The target is a flavodoxin-like domain-containing protein from Lactobacillaceae.

Target sequence: MQIYINYVSIDGHNLELAEFLQAQFDKTNSVSLGSCSPQTLTKLKPGNLLILVPATYGSGEIAAPGLTMYQALSKWQGQDVYFWVLGIGDQGYGDDFCQAVLTFDQALAQTGARRLQSPLLLDYELDQANEELVCQQLNHLKEVLANE

Starting minibinder sequence: MKVLKREFTFEGIRYEVVVEEDKEKGVIAARVIDLDTGNVVMTIDYPIERGKGPSRLSYDESNPEVVKRMENSAYFDELLRQAKKLYKEFRKQ

Co-folded model of the target and the binder:
Amino acid sequence: MQIYINYVSIDGHNLELAEFLQAQFDKTNSVSLGSCSPQTLTKLKPGNLLILVPATYGSGEIAAPGLTMYQALSKWQGQDVYFWVLGIGDQGYGDDFCQAVLTFDQALAQTGARRLQSPLLLDYELDQANEELVCQQLNHLKEVLANE
Amino acid sequence: MKVLKREFTFEGIRYEVVVEEDKEKGVIAARVIDLDTGNVVMTIDYPIERGKGPSRLSYDESNPEVVKRMENSAYFDELLRQAKKLYKEFRKQ
């Protein structure tokens, strides 16, 4: 399976998460890791998986590197593409916690792409507890894909 | 006082990442230093405690050479990756 992992990272937490996700796929998968770019949308084909790992900035805003991809989603038709969105944020922001993750998840759903599972919102950093949560969700995602 | 240091080379330039705790600021600071100039190219302050606000990235915006380097996303991402790796090692000890 062709998998694209795109990240937006301000402080390295979501870059680290994206690299952790890449390492969890075996060599039977082709995994492309990169910063968020509209070019990824042009490469996606039916049956491909898009994993987005966007950082949240300021008052819940999408960080500038991710904004061009977000804007491109409004005119992208994602039928037959699978997606999952997750990210690390800071619960000290209250209602703005991981808002970029939720915003990208909604935008991708509106393209006609298929959500494999609910977005995963992680707090603080990729510690051992958060690694276990990511692995649990990723194992579930792999089971869903195996039944398609 | 615990300090971790690691050298790396990227596109022909030698760097050193220095990670240390700053208890007065309540952060663990990761600094990337260009070893040829001695300049700090990037600093990331990671809060020690959960919920104490976001990490903060900074660099010398008054230095045109630093600004130009930070505008190159390949350099920015690699320096960020190296700083984050050593920060994570610092947290595990």

All structures and effects on binding described here come from computation, and none has been measured in an experiment.

What does L79Y do to the starting design, our first reference?

The edit is computed to be unfavorable. The binder's Leu79, in its second helix, has no lasting contact with the target, yet with tyrosine there the model cannot place the binder reliably. The contacts do not explain this, and Leu79 stays.

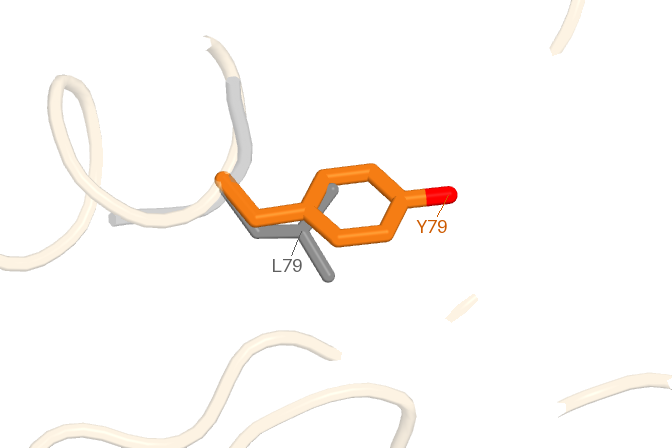
L79Y, with no target residue near enough to draw; close-ups show the old side chain in gray, the new one in orange and target residues in blue. Each close-up shows one of several predicted models, with close polar atoms joined by dashes; only those that persist from model to model count as bonds in the text.

What happens when G51L adds a side chain to a binder loop?

The design is less likely to bind, by the model, and the edit is dropped. Gly51 only grazes the target's Asp90 and Gly92, and the leucine variant has no dependable binding position. The loop may need glycine's small size or backbone freedom.

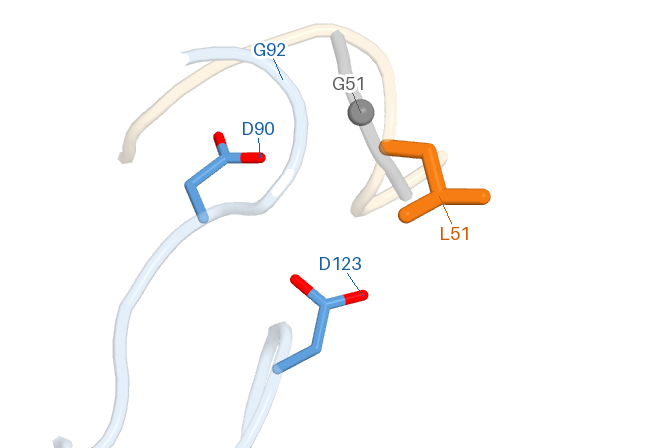
G51L overlaid on the reference pose, near target Asp90, Gly92 and Asp123.

How do S55A and K84L fare together?

The pair is computed to be unfavorable and is set aside. The binder's loop residue Ser55 hydrogen-bonds to target Asp11. Its Lys84, in the second helix, lies against target Gly12, His13 and Glu16, with a hydrogen bond to the histidine and a salt bridge to the glutamate. Both edits remove polar groups and the docking becomes uncertain, but this step cannot separate their effects.

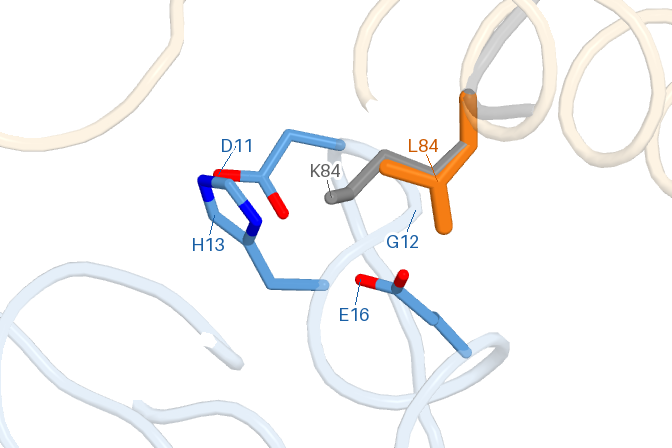
K84L overlaid on the reference pose, with target Asp11, Gly12, His13 and Glu16.

What about the neighboring loop edits R50V and G51Q?

By the model, this variant is far less likely to bind, so neither is kept. The binder's Arg50 forms salt bridges with target Asp123 and Asp127, hydrogen-bonds to the Asp123 backbone and rests on Tyr124. Valine has neither the charge nor the reach for this, while glutamine adds bulk in place of Gly51. No reliable complex emerges, and either edit could be responsible.

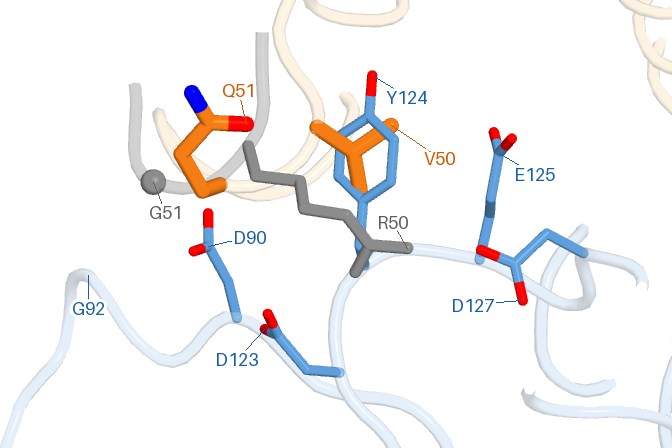
R50V and G51Q overlaid on the reference pose, with target Asp90, Gly92, Asp123, Tyr124, Glu125 and Asp127.

What does R50W do on its own?

It is computed to be unfavorable, and the binder keeps Arg50. Tryptophan could in principle stack on the target's Tyr124, but it cannot form salt bridges with the nearby aspartates. The model finds no settled pose, which suggests that size is no substitute for positive charge here.

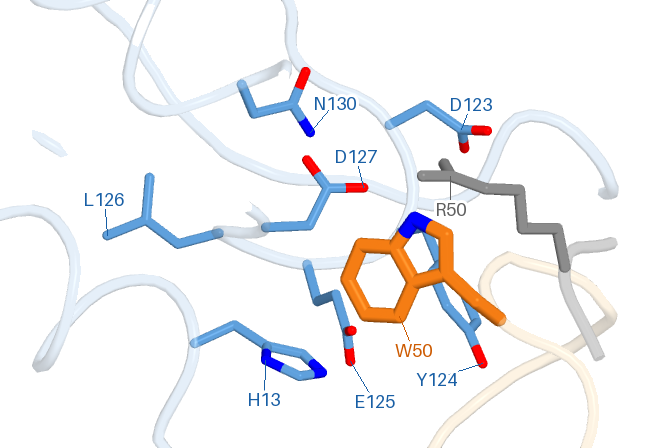
R50W overlaid on the reference pose, with target residues including Asp123, Tyr124 and Asp127.

How does the design respond to R91M?

Binding becomes less likely in the model, and the edit is discarded. Arg91, in the binder's second helix, hydrogen-bonds to target Tyr124 and pairs with Glu125. Methionine is also long and flexible, but it lacks the charge and the hydrogen-bond donors, which may be why the binder's placement becomes uncertain.

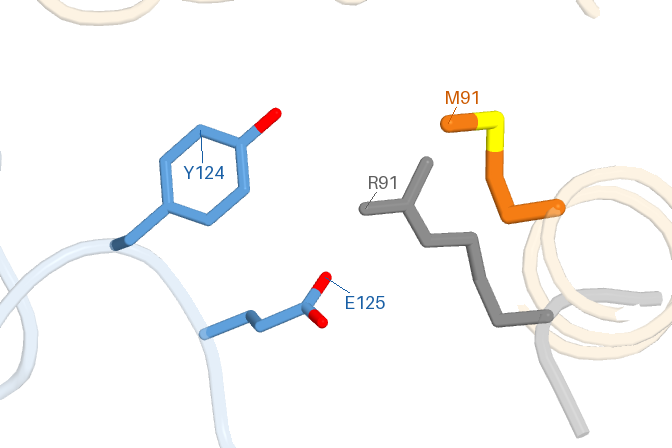
R91M beside target Tyr124 and Glu125.

What is the effect of E49Y?

The computed effect is unfavorable, leaving the reference as it was. The binder's loop residue Glu49 only brushes target Tyr124, and the tyrosine variant cannot be docked with confidence. So faint an original contact does little to explain the result.

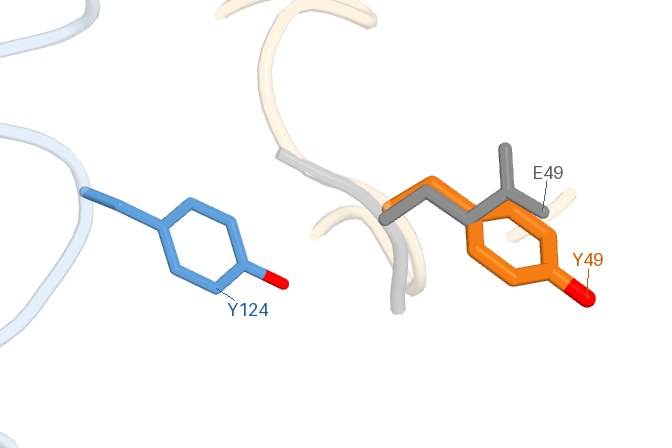
E49Y beside target Tyr124.

What happens with K84L alone?

This edit is computed to be favorable, and the variant becomes the reference. Leu84 still lies against the target's Gly12, His13 and Glu16, without lysine's hydrogen bond or salt bridge. Nonpolar packing seems to matter more here than charge pairing.

Elsewhere, the backbone of binder Gly51 gains a hydrogen bond to target Asp90, and binder Asp77 settles against target Tyr7 and Leu15. The binder's Tyr46, Arg50 and Tyr87 lose their links to target His13, Asp127 and Glu125, respectively. The result also points to S55A as the liability in the earlier pair, at least alongside Leu84.

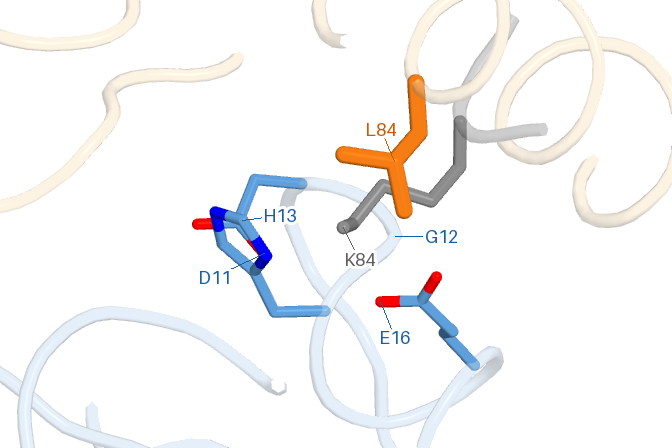
K84L with target Asp11, Gly12, His13 and Glu16.

What comes of combining E20Q and S62N?

The model finds the design more likely to bind, and both edits enter the reference. Neither position 20, in the binder's second strand, nor position 62, in a loop, holds a contact with the target before or after. Binder Leu80 does come to rest on target Leu15, but the benefit appears indirect and cannot be assigned to either edit.

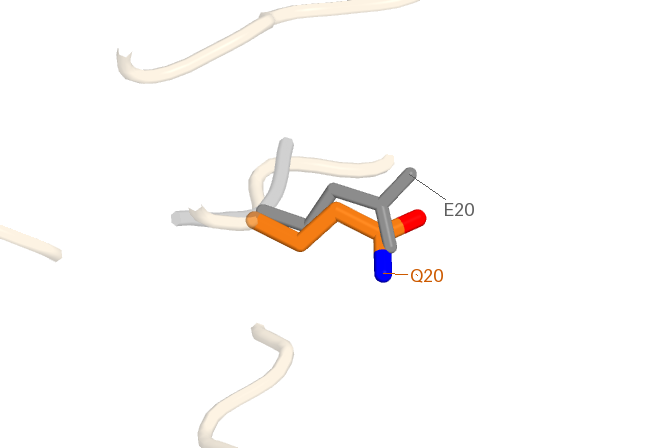
E20Q, with no target residue near enough to draw.

What does A30V do in the binder's third strand?

It is computed to be strongly unfavorable and is not kept. Ala30 makes no regular contact with the target, yet the valine variant has no trustworthy pose. The branched side chain might disturb the binder's own packing, though the interface contacts cannot show that.

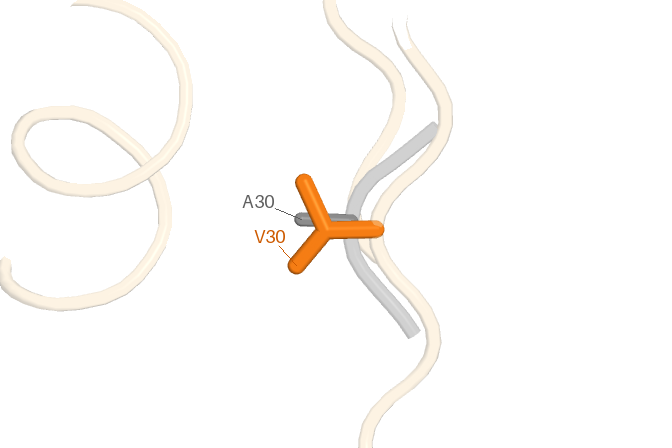
A30V overlaid on the reference pose, with no target residue near enough to draw.

How does the design take D77N?

It becomes much less likely to bind, by the model, so Asp77 remains in the binder's second helix. Asparagine keeps both the hydrogen bond to target Tyr7 and the contact with Leu15, and the only listed loss is binder Leu80's contact with that leucine. The contacts hardly account for so large a drop. A carboxylate may simply be a better partner for the tyrosine hydroxyl than a neutral amide.

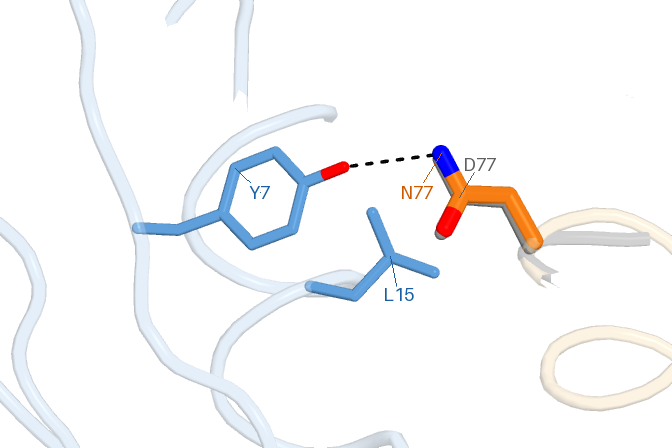
D77N with target Tyr7 and Leu15.

What about R50Y?

The edit is computed to be highly unfavorable and is dropped. In the current reference, the binder's Arg50 forms salt bridges with target Asp90 and Asp123 while leaning on Tyr124. With tyrosine, the model cannot settle on a complex. As with tryptophan, a neutral ring seems a poor match for this acidic patch.

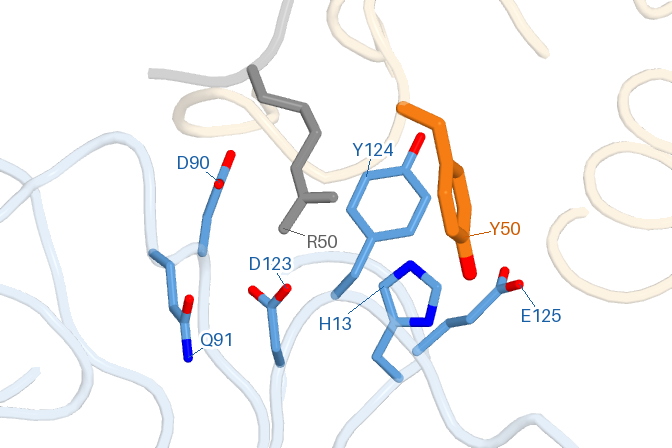
R50Y overlaid on the reference pose, with target residues including Asp90, Asp123 and Tyr124.

How do S73P and F76R change things?

Together they make the design more likely to bind, by the model, and both are carried forward. Neither original residue, in the binder's second helix, has a stable contact with the target. Pro73 has none either, Arg76 just brushes target Ser35, and binder Leu80 loses its contact with target Leu15. These changes do not explain the gain. Proline could shape the helix and arginine could suit an acidic target, but neither edit is tested alone.

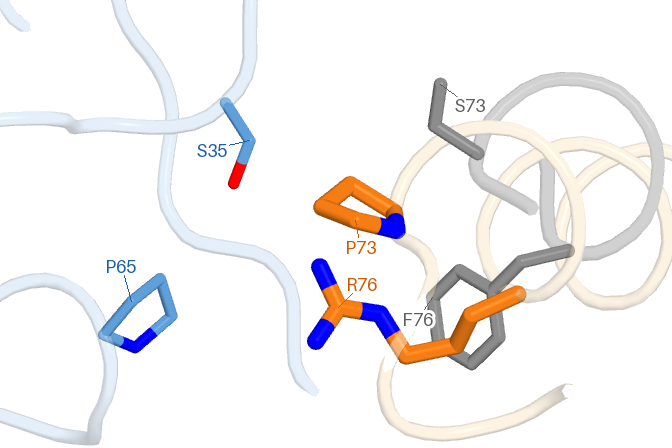
S73P and F76R with target Ser35 and Pro65.

What follows from L84F with Y87R?

The pair is computed to be about neutral, so the reference stands. In the binder's second helix, Phe84 covers the same target Gly12, His13 and Glu16 as leucine, while position 87 trades a glancing contact with target Tyr124 for one with His13. Binder Arg81 gains contact with target Leu15 as Asp77 loses it, and binder Gly51 loses its hydrogen bond to target Asp90. Position 84 seems to have room for a ring, though the two edits could be offsetting each other.

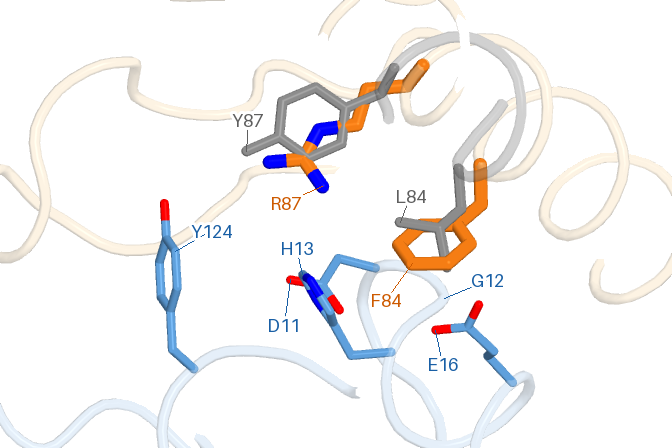
L84F and Y87R with target Asp11, Gly12, His13, Glu16 and Tyr124.

What does R50H do?

The variant is less likely to bind in the model, and arginine is retained. The binder's His50 hydrogen-bonds to target Asp123 and still rests on Tyr124, but the salt bridges to Asp90 and Asp123 are gone. Histidine is shorter and mostly uncharged at neutral pH, so this again suggests that the site favors a long, positive side chain.

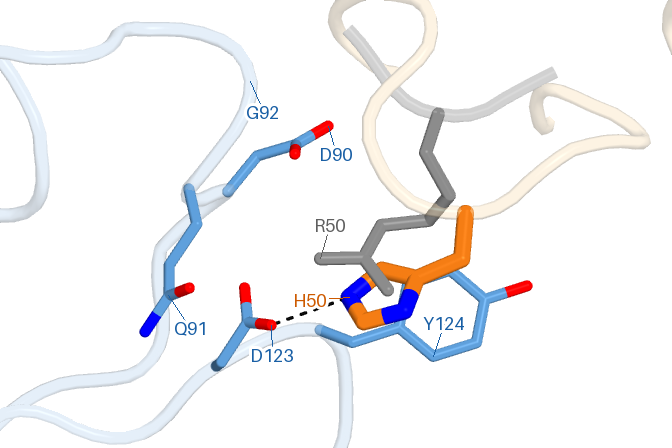
R50H with target Asp90, Gln91, Gly92, Asp123 and Tyr124.

How does L79Y fare on the present reference?

Here it is computed to be favorable, and it joins the reference. Tyr79, like leucine, holds no contact with the target, but binder Leu80 regains target Leu15 and binder Lys88 comes to lie against target Glu125. The tyrosine may subtly adjust how the helix sits. The same edit was unfavorable in the starting design, so its predicted effect depends on the surrounding sequence.

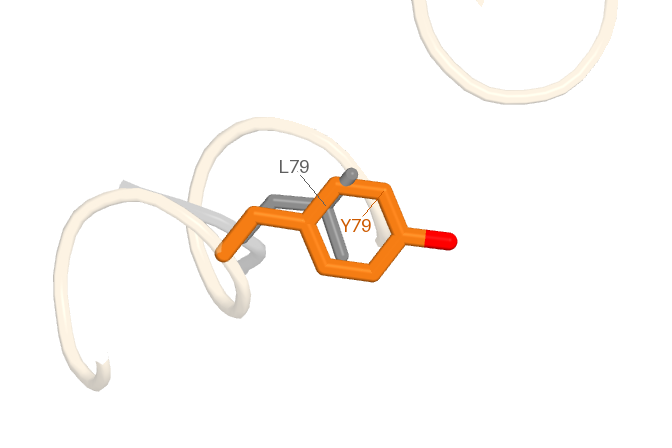
L79Y, with no target residue near enough to draw.

What happens when Y46R is paired with D77F?

The model rates binding as far less likely, and both edits are discarded. Tyr46, in the binder's fourth strand, lies against target Asp11 and hydrogen-bonds to its backbone. Binder Asp77 hydrogen-bonds to target Tyr7, which a phenylalanine side chain cannot do. With both sites altered there is no reliable pose, and the share of each edit is unknown.

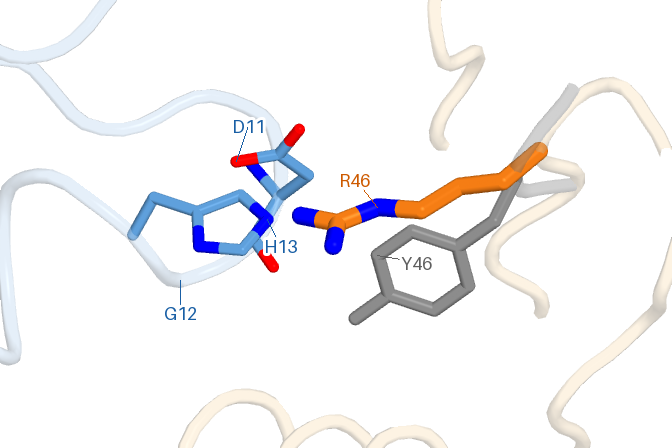
Y46R overlaid on the reference pose, with target Asp11, Gly12 and His13.

What does L57Y do in the binder's loop?

It is computed to be favorable and is adopted into the reference. Leu57 only skims the target's Ile10, whereas the new tyrosine packs against it and the two backbones form a hydrogen bond. Binder Arg56 also comes to rest on the target's own Tyr57. Binder Leu80 trades target Leu15 for Ser9, and binder Ser55 loses its hydrogen bond to target Asp11. The broader ring may seat this loop more snugly against Ile10, outweighing those losses.

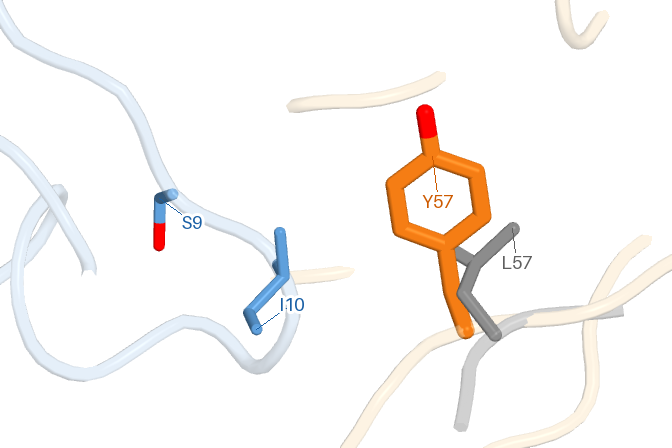
L57Y with target Ser9 and Ile10.

Which design comes out best overall?

It is this last reference, carrying E20Q, L57Y, S62N, S73P, F76R, L79Y and K84L. By the model, it is far more likely to bind than the starting design, and its interface is predicted with confidence.

Final sequence: MKVLKREFTFEGIRYEVVVQEDKEKGVIAARVIDLDTGNVVMTIDYPIERGKGPSRYSYDENNPEVVKRMENPAYRDEYLRQALKLYKEFRKQ

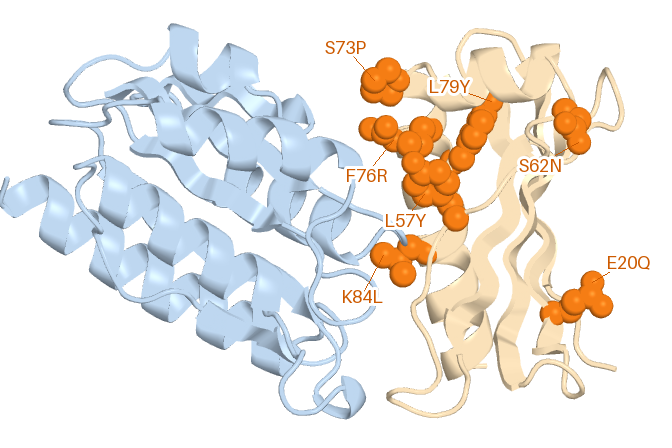
The final complex, with the target in pale blue, the binder in pale orange and side chains that differ from the start as orange spheres.

What does this target want from a binder?

The predictions favor positive charge facing its acidic residues, above all arginine at binder position 50, between target Asp90 and Asp123. Binder Arg91 pairs with target Glu125, and Arg81 and Lys88, untested here, pair with Glu19 and Glu16.

Along the target's stretch from Ser9 to Glu16, the predictions favor close packing: leucine at binder position 84, tyrosine at 57 against target Ile10, and Ile44, Tyr46, Ser55 and Leu80 around target Asp11. They also favor aspartate at binder position 77 for target Tyr7, and glycine at 51, whose backbone bonds to target Asp90.

The edits to avoid, by the model, are neutral replacements for the binder's Arg50, Arg91 or Asp77, added bulk at Ala30 or Gly51, tyrosine at 49, and probably alanine at 55. Positions without direct contacts also matter, and as L79Y shows, their predicted effect can reverse as the rest of the binder changes.